# Antibody Fv variants against a MarR family regulator

The target was a MarR family EPS-associated transcriptional regulator from Pseudomonadota.

Target sequence: MTPREQAQLRILKNLEDSPGISQRVLAERLGISLGKTNYLLKALLEKGLIKVGNFRRSGSKLGYLYLLTPQGIEQKLSLTRAYLARKEAEYEALRAEIAALHVELSTAADSNAPGEKSIQNPVTKP

Starting Fv, with VH and VL each numbered sequentially: VH: QITLKESGPTLVKPTQTLTLTCTVSGFSLTSYDVHWIRQPPGKALEWLGVIWTDDDTGYNAAFMSRLTITKDNSKNQVVLTMNNMDPVDTATYYCARVDTKTGAFDYWGQGTLVTVSS VL: DIQMTQSPSSLSASVGDRVTITCKASQFIDDALAWYQQKPGKAPKLLIYDATNRATGVPDRFSGSGYGTDFTFTISSLQPEDIATYFCQQDYGGAATFGQGTKLEIK

All structures and binding outcomes described here were computed, and none was measured.

## Step 1: VL D30S

Modeling suggested that, upon VL D30S, the binder lost affinity relative to the starting design, which remained the reference. In CDR-L1, D30 had formed a salt bridge with target R24, and with serine the complex could not be placed reliably. Removing a negative charge beside that arginine was the likely cost.

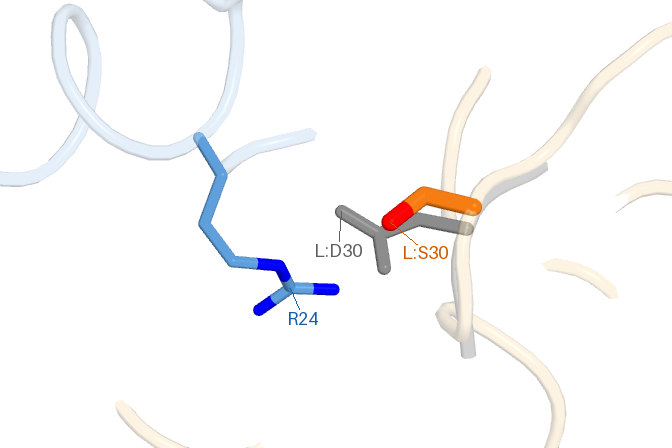
VL D30S near target R24, with the old side chain in gray, the new one in orange and the target residue in blue. Here and below, any dashes link polar atoms that lie close in one sampled model; the description keeps to bonds found in a majority of the models.

## Step 2: VL D30Y

Swapped into the reference, VL D30Y severely impaired predicted binding and was not kept. Tyrosine also removed the charge that had paired with target R24, and no dependable pose emerged. The larger penalty than with serine suggested that a bulky ring was an added burden here.

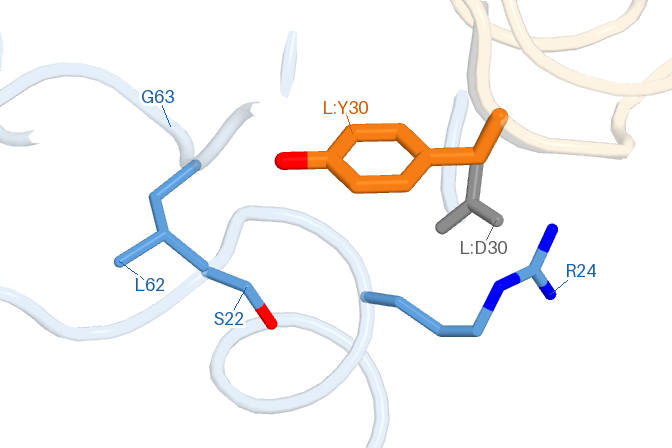
VL D30Y laid onto the reference pose, with target S22, R24, L62 and G63.

## Step 3: VH D56R

The computed verdict on VH D56R was greatly reduced binding, so the reference stood. D56, in CDR-H2, had rested against target R4 and formed a salt bridge with it. The variant's pose was uncertain, but a positive side chain near target R4 and K36 would plausibly be repelled.

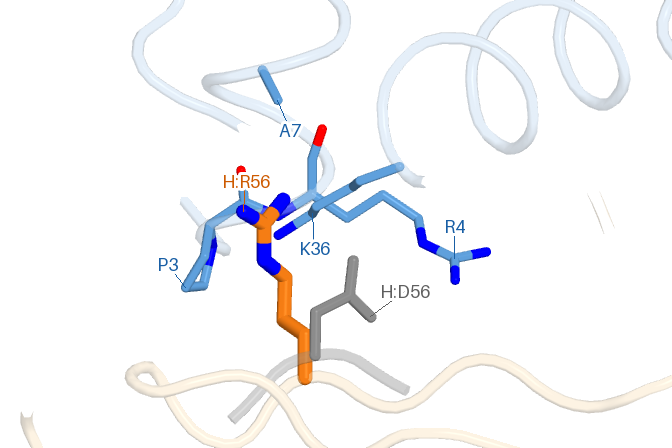
VH D56R laid onto the reference pose, with target P3, R4, A7 and K36.

## Step 4: VH D56Q

With VH D56Q in place, the binder was predicted to outperform the reference by a wide margin, and it became the new reference. Glutamine, polar but neutral, gave up the salt bridge with target R4 and only grazed target P3, R4, K36 and L40. Nearby, VH D54 lost its packing against target P3. These contacts did not explain the gain.

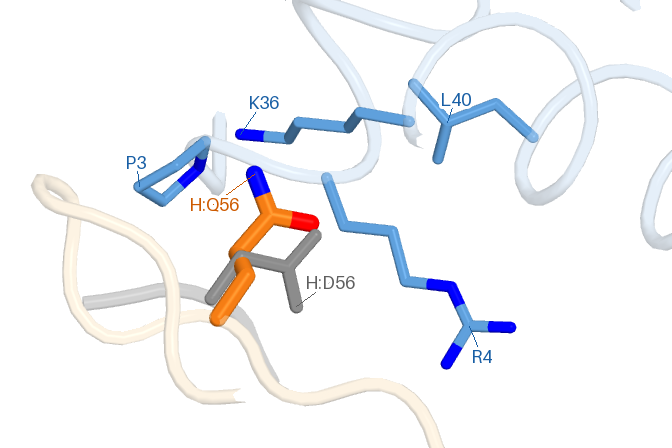
VH D56Q with target P3, R4, K36 and L40.

## Step 5: VL F28Y/A32Q/D91Y

Placed in the reference, VL F28Y/A32Q/D91Y appeared favorable to predicted binding, and all three mutations were carried forward.

In CDR-L1, F28 had packed against target L62. Y28 kept that contact, extended it to target G63 and Y64, and hydrogen-bonded to the L62 backbone, as its added hydroxyl would allow. VL A32 had scarcely reached target R24 and L34, whereas the longer Q32 lay against L34 and hydrogen-bonded to target Q23. In CDR-L3, D91Y exchanged a bond between its backbone and that of target G35 for packing against target L34 and a backbone hydrogen bond to target N38.

Elsewhere, VH D33 gained a hydrogen bond to target S33, VH W47 met target Y39, and the backbones of VH T100 and target L34 became hydrogen-bonded. VL D30 lost its salt bridge with target R24, and VL Y92 its packing against target L34. The new contacts probably outweighed these losses, though no single mutation could be credited.

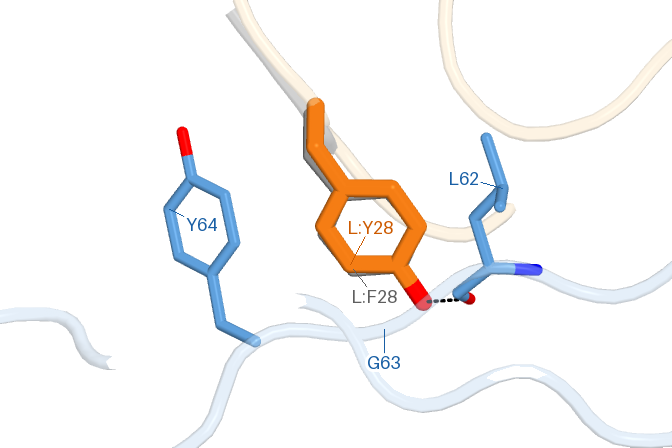
VL F28Y with target L62, G63 and Y64, the old binder laid onto the new pose.

## Step 6: VL Y28D/Y92T/G94A

Modeling suggested that, upon VL Y28D/Y92T/G94A, the binder lost much of its affinity, and the set was dropped. D28 retained only a glancing contact with target L62. In CDR-L3, Y92 had packed against target Q23 and Y64 and formed hydrogen bonds with Q23 and Y66, while T92 merely brushed target Q23 and N38. VL A94 kept glycine's backbone hydrogen bond to N38 and added packing against target Y39.

The pose shifted, separating VH W47 and Y59 from target Y39 and undoing the packing of VH T100 against target S33. Either the missing aromatic rings or the added methyl group could have contributed.

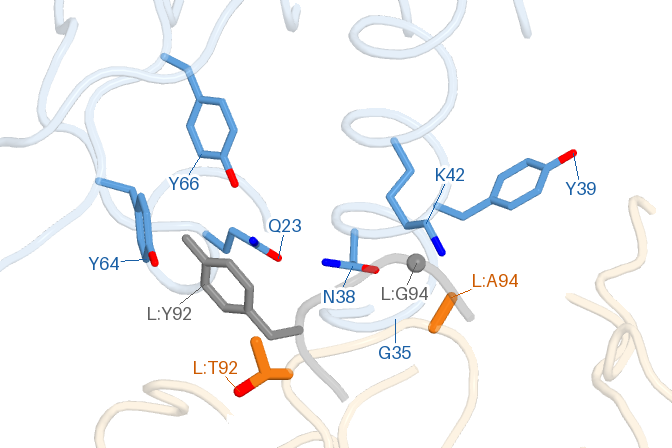
VL Y92T/G94A with target Q23, N38, Y39, Y64 and Y66 among the surrounding residues.

## Step 7: VH Y59V

Swapped into the reference, VH Y59V left predicted binding about the same, and Y59 was retained. Both residues at this CDR-H2 position made a backbone hydrogen bond to target Y39. Such a bond needs no particular side chain, which probably explained the tolerance.

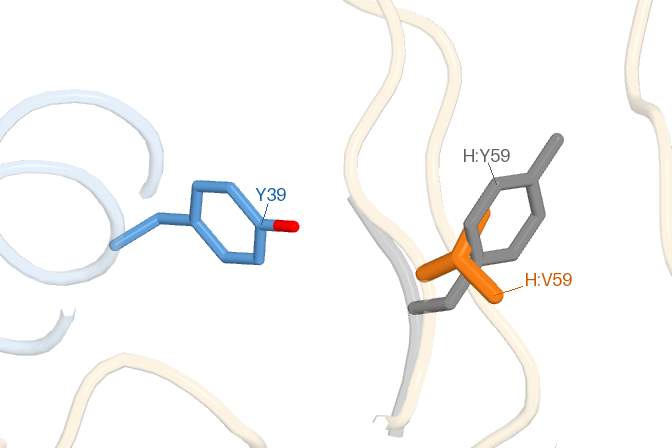
VH Y59V with target Y39.

## Step 8: VH K101Y

The computed verdict on VH K101Y was sharply reduced binding, and lysine stayed. K101, in CDR-H3, had made only marginal contact with target R24 and L34, and the tyrosine variant had no reliable pose. So little contact did not account for the loss, although an effect on loop shape was conceivable.

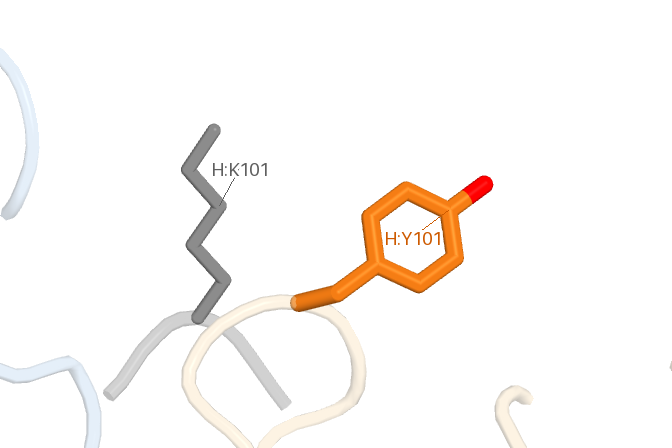
VH K101Y laid onto the reference pose, with no target residue close enough to be drawn.

## Step 9: VH W52Q/T100I and VL G94L

With VH W52Q/T100I and VL G94L in place, the binder was predicted to fall far short of the reference and was set aside. VH W52, in CDR-H2, had packed against target K36 and Y39. VH T100, in CDR-H3, had touched target S33 and bonded to the L34 backbone, while VL G94 had bonded to target N38. No trustworthy pose remained. Losing the broad indole surface or crowding the backbone contacts might each have been responsible.

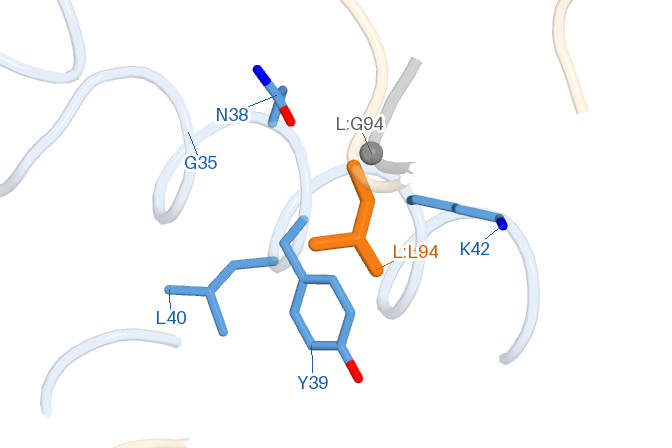
VL G94L from the combined variant laid onto the reference pose, with target G35, N38, Y39, L40 and K42.

## Step 10: VL G94L

Placed alone in the reference, VL G94L appeared strongly unfavorable to predicted binding, so glycine was kept. G94 had brought the CDR-L3 backbone within hydrogen-bonding distance of target N38, whereas the leucine variant could not be positioned with confidence. There was probably too little room against the target helix. This mutation sufficed for a large loss, but that did not show the VH mutations of step 9 to be harmless.

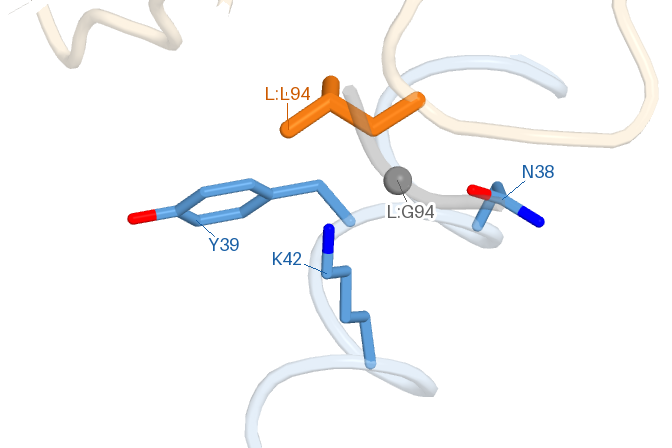
VL G94L with target N38, Y39 and K42.

## Step 11: VH T100D and VL Y28D/Q32M

Modeling suggested that, upon VH T100D and VL Y28D/Q32M, affinity fell steeply, and the reference was unchanged. The variant's pose was unresolved. Aspartate introduced a charge where VH T100 had met target S33 and L34, and VL Y28D removed the ring that had lain along target L62 to Y64. Methionine lacked the amide through which VL Q32 could bond to target Q23. Each was a plausible cost, but their effects could not be separated.

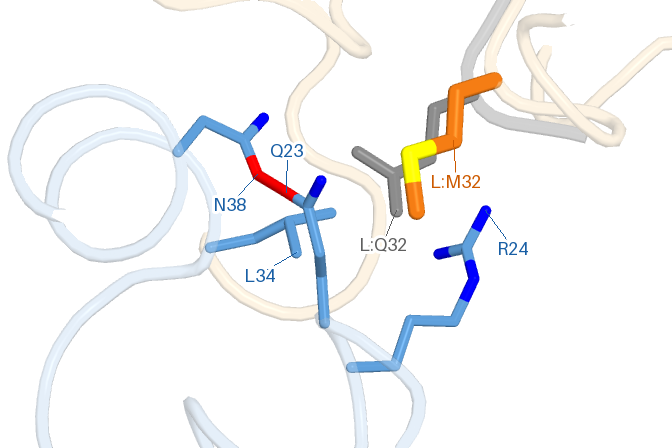
VL Q32M with target Q23, R24, L34 and N38.

## Step 12: VH Q56D

Swapped into the reference, VH Q56D boosted predicted binding and was carried forward. Q56 had only skimmed target P3, R4 and K36. Aspartate formed salt bridges with both R4 and K36 and packed against K36, while VH W52 gained contact with target G35.

This reversed step 4, yet both steps were predicted gains. In the starting design, D56 had bridged to R4 alone. The intervening VL mutations may have seated the binder so that aspartate could reach both basic residues.

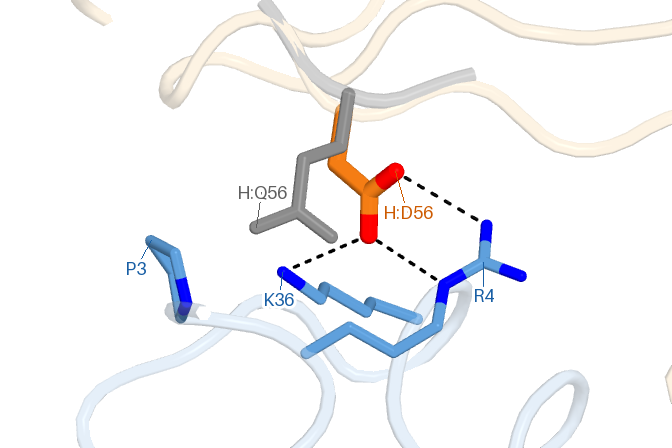
VH Q56D with target P3, R4 and K36.

## Step 13: VH W52Y/D54L and VL Y28M

The computed verdict on VH W52Y/D54L with VL Y28M was much weaker binding, and none was adopted. VH W52 had covered target G35, K36 and Y39, and VH D54 had formed a salt bridge with K36. Tyrosine offered a smaller ring and leucine no charge, while VL M28 lacked the ring and hydroxyl that had suited target L62. With no credible pose, the loss could not be assigned to any one change.

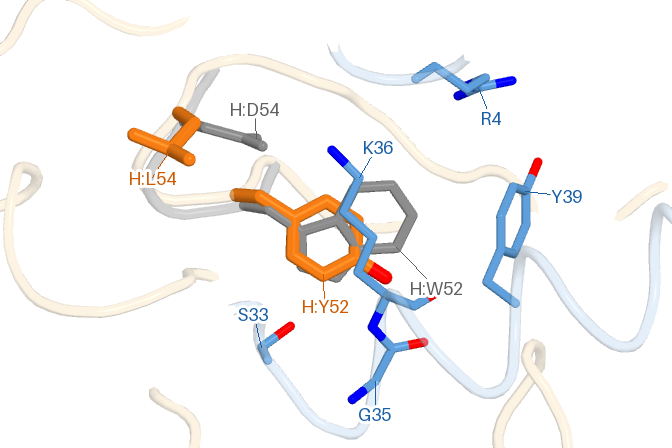
VH W52Y/D54L laid onto the reference pose, with target R4, S33, G35, K36 and Y39.

## Step 14: VH D56A

With VH D56A in place, the binder was predicted to underperform the reference badly, and D56 stayed. Alanine could not form the salt bridges with target R4 and K36, and its pose was uncertain. Since neutral glutamine had done well earlier, alanine's short reach and lack of polarity may have mattered alongside the missing charge.

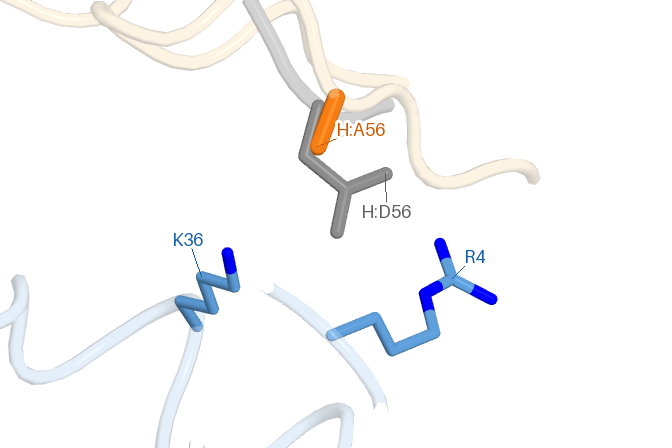
VH D56A with target R4 and K36.

## Final design

The best design was the reference from step 12: VH: QITLKESGPTLVKPTQTLTLTCTVSGFSLTSYDVHWIRQPPGKALEWLGVIWTDDDTGYNAAFMSRLTITKDNSKNQVVLTMNNMDPVDTATYYCARVDTKTGAFDYWGQGTLVTVSS VL: DIQMTQSPSSLSASVGDRVTITCKASQYIDDQLAWYQQKPGKAPKLLIYDATNRATGVPDRFSGSGYGTDFTFTISSLQPEDIATYFCQQYYGGAATFGQGTKLEIK

It differed from the start only by VL F28Y/A32Q/D91Y and was predicted to bind far better, with moderate confidence in the modeled interface.

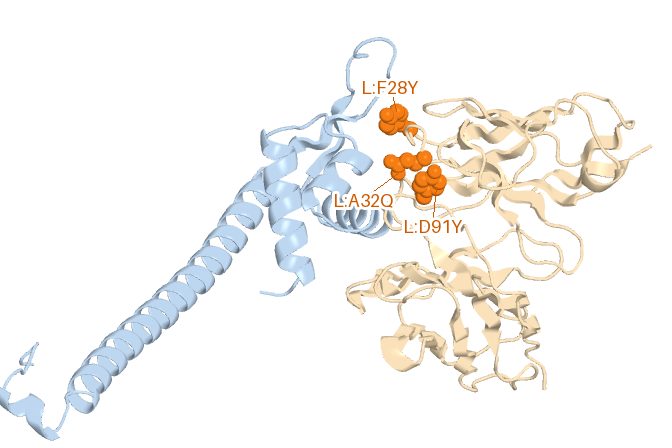
The final complex, with the target in pale blue, the binder in pale orange and side chains that differ from the start as orange spheres.

## What this target wants from a binder

The predictions favored acidic side chains facing the target's basic residues. VH D54 and D56 paired with target K36, D56 also with target R4, VL D31 and D50 with target R24, and VL D1 with target K42, although those three VL positions were never varied. The preference at VH 56 depended on context, with aspartate ahead of glutamine once the VL mutations were present.

They also favored aromatic surfaces and polar partners: VH W52 against target G35, K36 and Y39, VL Y28 along target L62 to Y64, VL Y92 at target Q23 and Y66, VL Q32 at Q23, and VL Y91 beside target N38. These preferences, like that for VH T100, rested on combined mutations.

Small size appeared important at VL 94, where glycine was favored, whereas VH 59 tolerated valine. The predictions argued against leucine at VL 94, arginine or alanine at VH 56, tyrosine at VH 101 and, at least in the starting background, serine or tyrosine at VL 30.